# Side-chain changes in a nanobody directed at a sulfurtransferase

The target is a sulfurtransferase from Gammaproteobacteria, or possibly one domain of it, and the binder is a nanobody.

Target sequence: MTADIAFDAYGFLTDPEAWNEEVAQAIAEKLGLGRLTEDHWNIIGYVREHYLKTGAIHPPEEICHRFHLDKRCIWQLFKGPLELWKVAGLPYPGAEAYTYMADMEPPA

Starting nanobody: QVQLVESGGALVQPGGSLRLSCAASGFTDGLYWVRWYRQAPGKEREWVAGMFSDVKSGSYEDSVKGRFTISRDDARNTVYLQMNSLKPEDTAVYYCNVFQGENYWGQGTQVTVSS

Modelled complex:
């Protein structure tokens, strides 16, 4: 059912083509998020589409606004931008983007 | 203008097969994330199967694994759901969904499994 899945030393999926919804749910369970809801999936789909097509990394508040969610939705739903990135099955984003995501605090 | 049109729903005996189609028009960059949902009378709409354009395999709800197969023909912008070994519990309106920046829905096609 699930293809062979490889993660790098930071916990990012190395092959974005090996990802699917079942892999995403498995990653989410490992991160303690529980079962992914439609709000999770909308955000996951949006982030994957834009990053894989354009390389764009949208700010969390912009994503939340688009889906009519609270401005803190990435922390509420995923515990943070880094966790969202991992659940979305995106590869290691580089040291600058990693640090940016890891250090980002939820808006007040 | 984006439009999704499902077809192929029918009345089928238990154990039978159907192939649903979803013709998509108005998408300029192909179909990104295609999904099938279904809604039985008196129940909430439920996810059945999904497939992203950038992955190797589809995913399925547990009760349909091994019986249903999602596929796509990117040249025709068409999504399929092959349904085998149909059961009365599969009776529902089946909806095509495409996520591409936002959700787009079809009108649904009725599948009835009854003797």

Numbering runs sequentially along each chain and follows no antibody scheme. The site on the target is mostly helical. It combines acidic residues (Glu17, Glu21, Glu22, Glu38, Glu49), basic ones (Arg48, Lys53, Arg66) and aromatic ones (Trp19, Trp41, Tyr46). All structures and binding outcomes here are computed predictions, not measurements. Each step makes one change to the parent, the best design up to that point.

## Step 1: Gly101→Met

The binder is changed by Gly101→Met in CDR3, and predicted binding is enhanced. Glycine offers only backbone hydrogen bonds, to target Glu49 and Arg66. Methionine keeps both and lays its side chain against target Tyr46 and Glu49, probably burying more nonpolar surface. The variant becomes the parent.

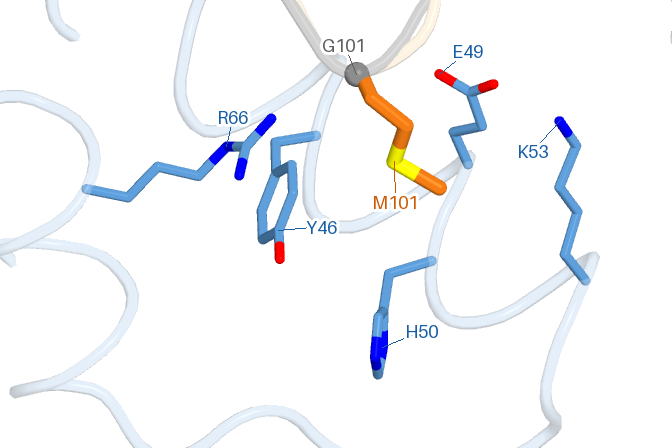
Gly101→Met beside target Tyr46, Glu49 and Arg66, with the old residue in gray, the new in orange and the target's residues in blue. Throughout, dashed lines are the polar contacts of just the one model drawn; the text counts only contacts that most of the models share.

## Step 2: Phe99→Ser

The binder bearing Phe99→Ser in CDR3 is predicted to engage the target far less tightly than the parent does. The phenyl ring rests on target Asn42, Gly45 and Tyr46, a surface that small, polar serine presumably cannot cover. The variant cannot be placed reliably and is discarded.

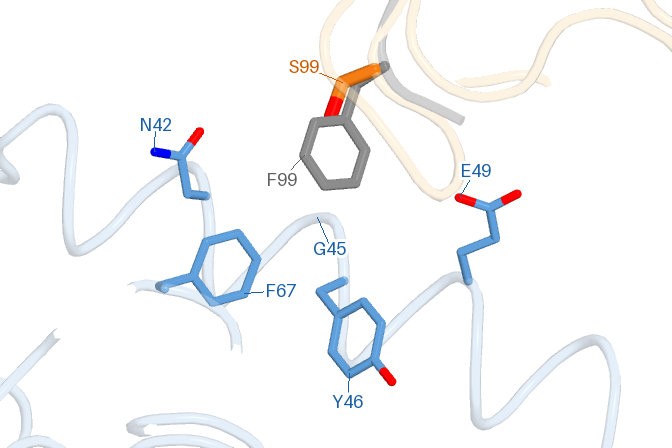
Phe99→Ser, superimposed on the parent's pose, near target Asn42, Gly45 and Tyr46.

## Step 3: Asp54→Lys

With Asp54→Lys in CDR2, the modelled association deteriorates. Aspartate forms a salt bridge with target Arg48, whereas lysine, positive like the arginine, only grazes target Glu17. Binder Val55 and Lys56 also lose their packing on target Trp19 and Glu17, respectively. New hydrogen bonds to the target backbone apparently fail to compensate, and the parent stands.

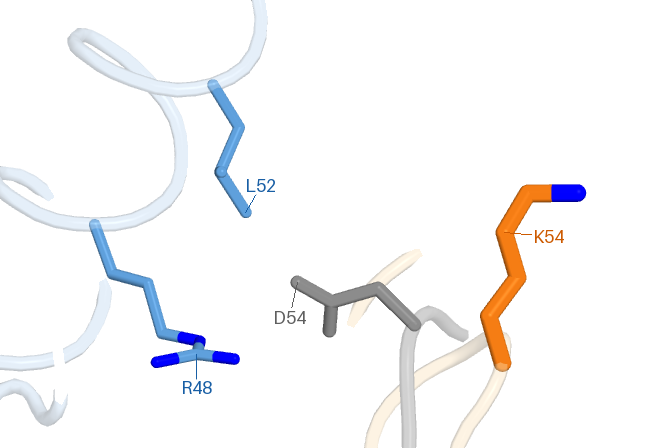
Asp54→Lys with target Arg48 and Leu52.

## Step 4: Asn103→Leu

Predicted affinity following Asn103→Leu in CDR3 turns out much lower. Asparagine hydrogen-bonds to target Asn42, and with leucine no dependable binding geometry emerges. Since the two are similar in size, the polar amide is probably what matters. Asparagine stays.

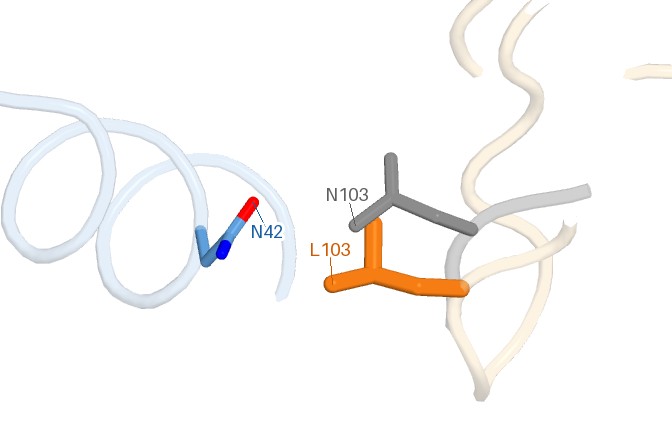
Asn103→Leu with target Asn42.

## Step 5: Tyr32→Asn

Computed affinity following Tyr32→Asn in CDR1 decreases sharply relative to the parent. Tyrosine hydrogen-bonds to target Arg48 while leaning on target Glu49 and Leu52. Asparagine is likely too short to do both, and the variant's position on the target becomes uncertain. The change is dropped.

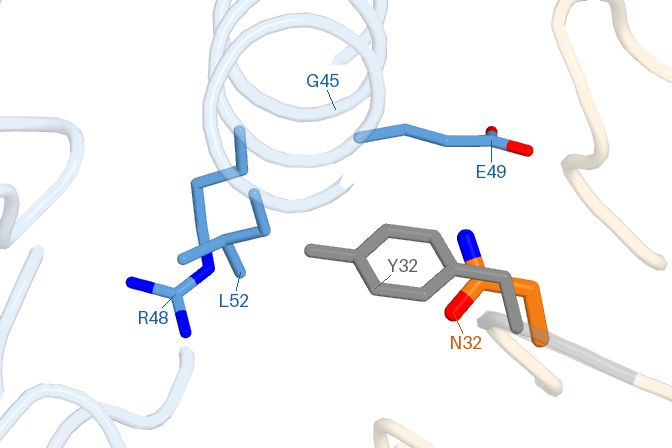
Tyr32→Asn near target Arg48, Glu49 and Leu52.

## Step 6: Ser59→Gly

The binder is changed by Ser59→Gly in CDR2, and a large enhancement of predicted binding follows. Serine contacts target Asn20, Glu21 and Glu22 and hydrogen-bonds to Glu21. Glycine bonds to that glutamate through its backbone, as binder Met51 now does too. Binder Tyr37 and Phe52 gain packing on target Glu38 and Arg48, respectively, although binder Trp33 loses its packing on Glu21. Removing the side chain may let the binder settle closer. This variant is the new parent.

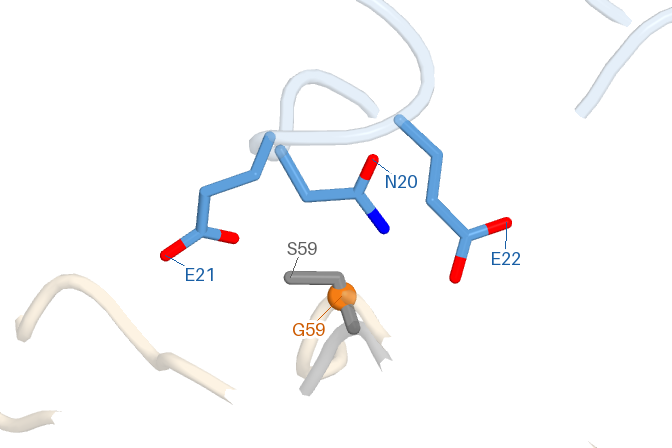
Ser59→Gly beside target Asn20, Glu21 and Glu22.

## Step 7: Ser57→Thr

The binder bearing Ser57→Thr in CDR2 is expected to engage the target about as tightly as the parent does. Serine scarcely reaches target Asn20, while threonine hydrogen-bonds to it. The new bond may merely replace one to water, and serine is retained.

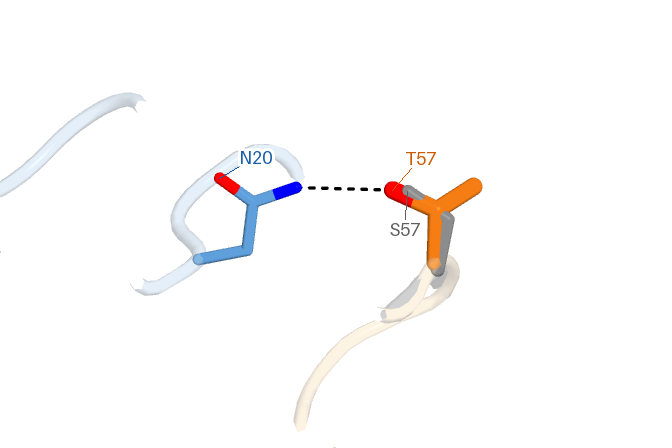
Ser57→Thr with target Asn20.

## Step 8: Phe99→Tyr

With Phe99→Tyr, the predicted association deteriorates greatly. The ring still covers target Gly45 and Tyr46 but leaves target Phe67. Binder Tyr32 loses its bond to target Arg48 and its contact with target Leu52, and binder Met101 comes off Tyr46. The added hydroxyl seems to fit poorly and unsettle nearby residues, so phenylalanine remains.

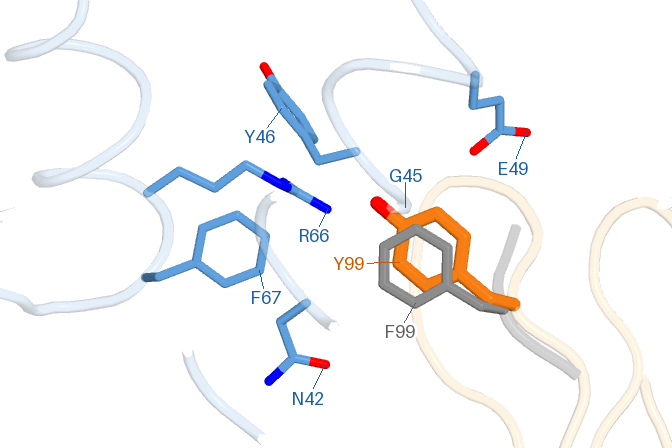
Phe99→Tyr among target Gly45, Tyr46 and Phe67.

## Step 9: Tyr32→Asp

Modelled affinity following Tyr32→Asp turns out far lower. No trustworthy arrangement replaces the one in which tyrosine meets target Arg48, Glu49 and Leu52. Neutral asparagine also fares badly here, so loss of the large ring is a likelier cause than the added charge. The parent is kept.

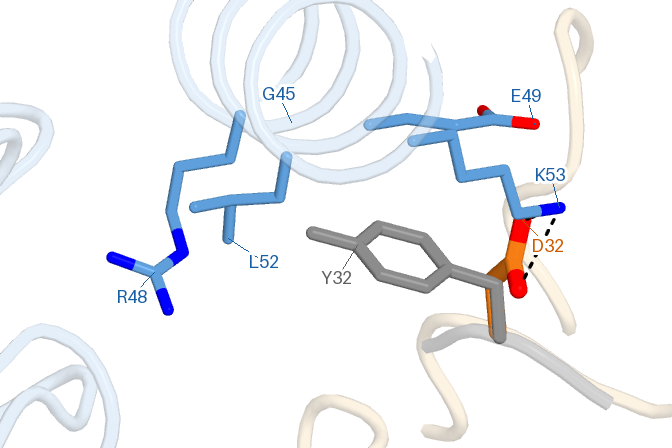
Tyr32→Asp near target Arg48, Glu49, Leu52 and Lys53.

## Step 10: Lys56→Ser

Against the parent, predicted affinity following Lys56→Ser in CDR2 decreases. Serine preserves the backbone pairing with target Glu17 and adds a hydrogen bond there, but gives up lysine's packing on Glu17 and its salt bridge to target Asp15. Binder Tyr32 also loses its bond to target Arg48 and its contact with target Leu52. Length and positive charge appear useful, and lysine stays.

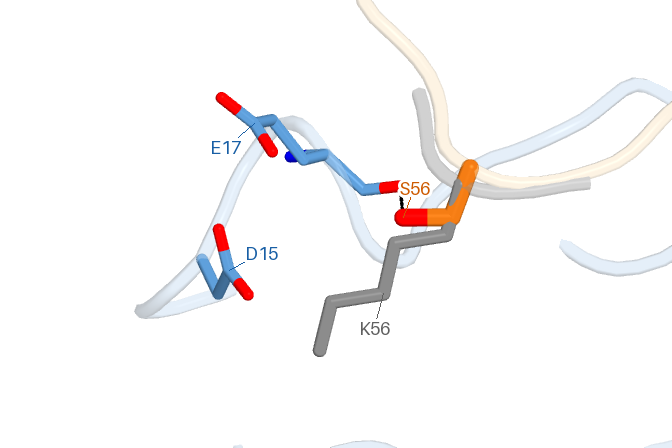
Lys56→Ser with target Asp15 and Glu17.

## Step 11: Gln100→Asn

The change Gln100→Asn is made in CDR3, and computed binding is enhanced. Glutamine brushes target Glu49 and Lys53, and the shorter asparagine brushes only Glu49. These marginal contacts do not explain the gain. The variant is carried forward as the parent.

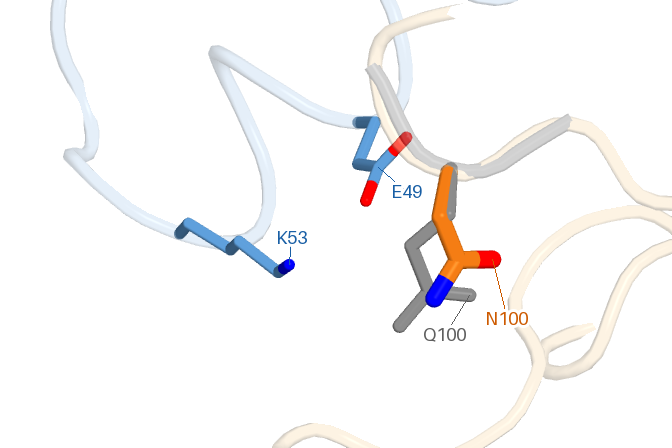
Gln100→Asn near target Glu49 and Lys53.

## Step 12: Gly58→Leu

The binder bearing Gly58→Leu in CDR2 is predicted to hold the target much less tightly than the parent does. The backbone bond to target Asn20 survives, but binder Met51 and Gly59 lose theirs to target Glu21, and binder Lys56 loses its salt bridge to target Asp15. Despite some new packing nearby, leucine's bulk probably displaces this stretch of backbone. Glycine is kept.

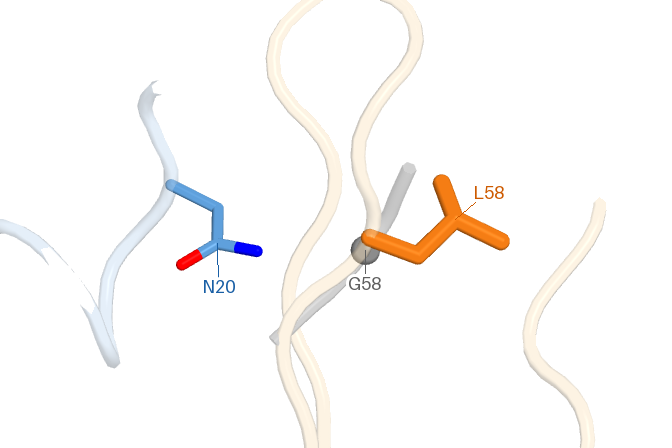
Gly58→Leu with target Asn20.

## Step 13: Asp54→Tyr

With Asp54→Tyr, the computed association deteriorates markedly. The salt bridge to target Arg48 gives way to a glancing contact with target Glu17, and packing on target Leu52 and Glu22 is lost elsewhere. Tyrosine is uncharged, so the missing ion pair explains the results at this position better than repulsion alone. Aspartate remains.

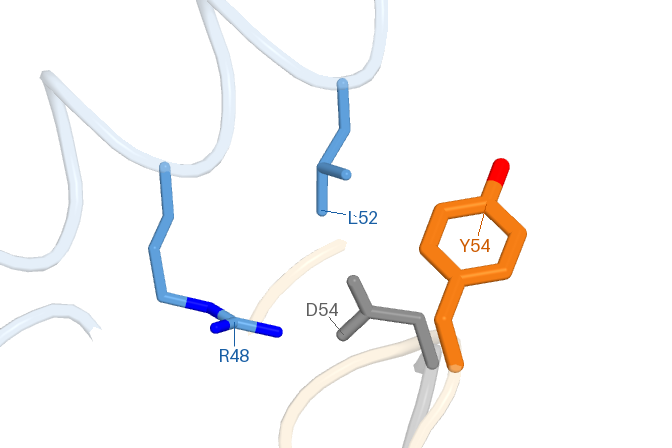
Asp54→Tyr with target Arg48 and Leu52.

## Step 14: Phe52→His

Expected affinity following Phe52→His in CDR2 turns out much lower. Phenylalanine nestles against target Trp19, Glu21 and Arg48, whereas the histidine variant finds no well-defined placement. Its smaller, more polar ring probably suits the tryptophan and the aliphatic stems of the charged residues less well. The change is rejected.

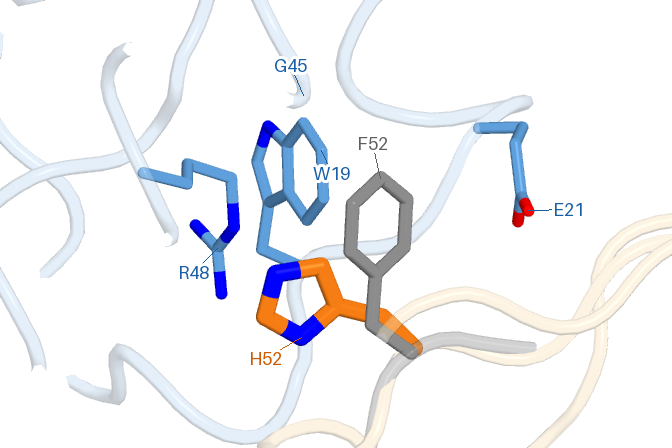
Phe52→His, overlaid on the parent's pose, near target Trp19, Glu21 and Arg48.

## Step 15: Asn100→Tyr

With the parent as reference, predicted affinity following Asn100→Tyr decreases steeply. Both residues skim target Glu49, and tyrosine also skims target Lys53, which hardly accounts for the loss. Asparagine outperforms both larger residues tried here, suggesting a preference for small size, and it is retained.

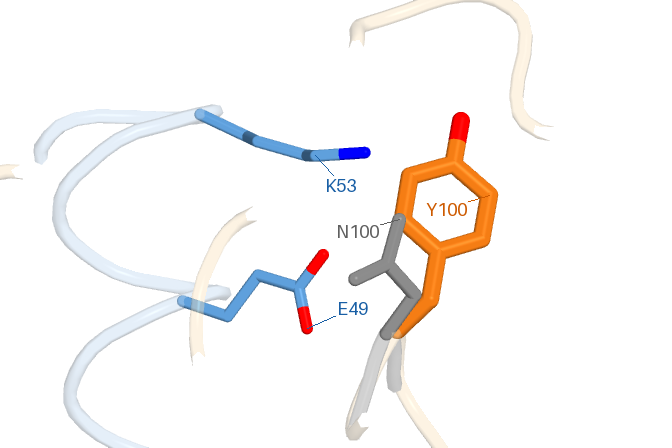
Asn100→Tyr near target Glu49 and Lys53.

## Step 16: Asp54→Lys

The parent, now carrying Gly59 and Asn100, is changed by Asp54→Lys, and predicted binding is severely impaired. Lysine again trades the salt bridge with target Arg48 for a faint contact with target Glu17. Binder Tyr32 gains a bond to the backbone of target Glu49 but loses its bond to Arg48, and binder Tyr37 loses its bond to target Glu38. These losses may explain the larger penalty than in step 3. The parent stands.

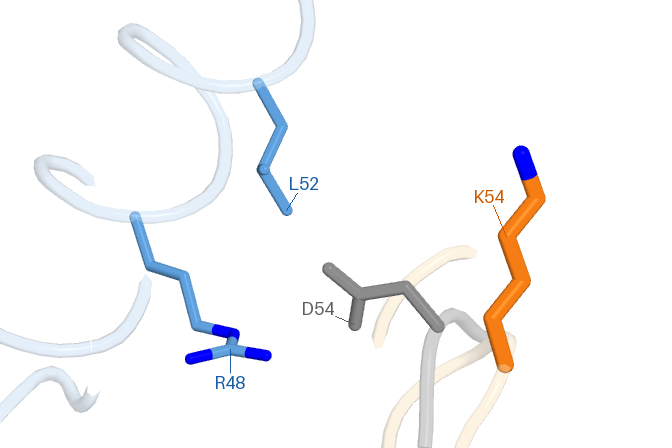
Asp54→Lys beside target Arg48 and Leu52.

## The design with Ser59→Gly + Gln100→Asn + Gly101→Met

The best design combines these three changes and is predicted to bind far better than the starting nanobody, with a confidently modelled interface.

Final sequence: QVQLVESGGALVQPGGSLRLSCAASGFTDGLYWVRWYRQAPGKEREWVAGMFSDVKSGGYEDSVKGRFTISRDDARNTVYLQMNSLKPEDTAVYYCNVFNMENYWGQGTQVTVSS

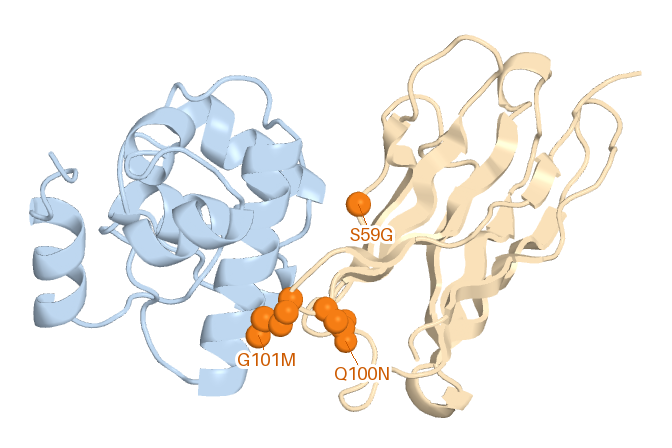
The whole complex, with the target pale blue, the binder pale orange and Ser59→Gly + Gln100→Asn + Gly101→Met as orange spheres.

The predictions favor a binder that covers this site with rings: Tyr32 on target Arg48, Glu49 and Leu52, Phe52 against target Trp19, and Phe99 over target Gly45 and Tyr46. Binder Met101 extends that nonpolar cover. Around it they favor matched polar groups, pairing binder Asp54, Lys56 and Asn103 with target Arg48, Asp15 and Asn42, respectively. Binder Trp33, Arg35, Tyr37 and Lys65 engage target glutamates, although no step tests them.

Elsewhere the predictions favor small residues: glycine at binder positions 58 and 59, where the backbone itself bonds to target Asn20 and Glu21, and asparagine at 100. The changes to avoid in the binder are shrinking the rings at 32, 52 or 99, adding a hydroxyl to Phe99, removing the charge or amide at 54, 56 or 103, and adding bulk at 58 or 100.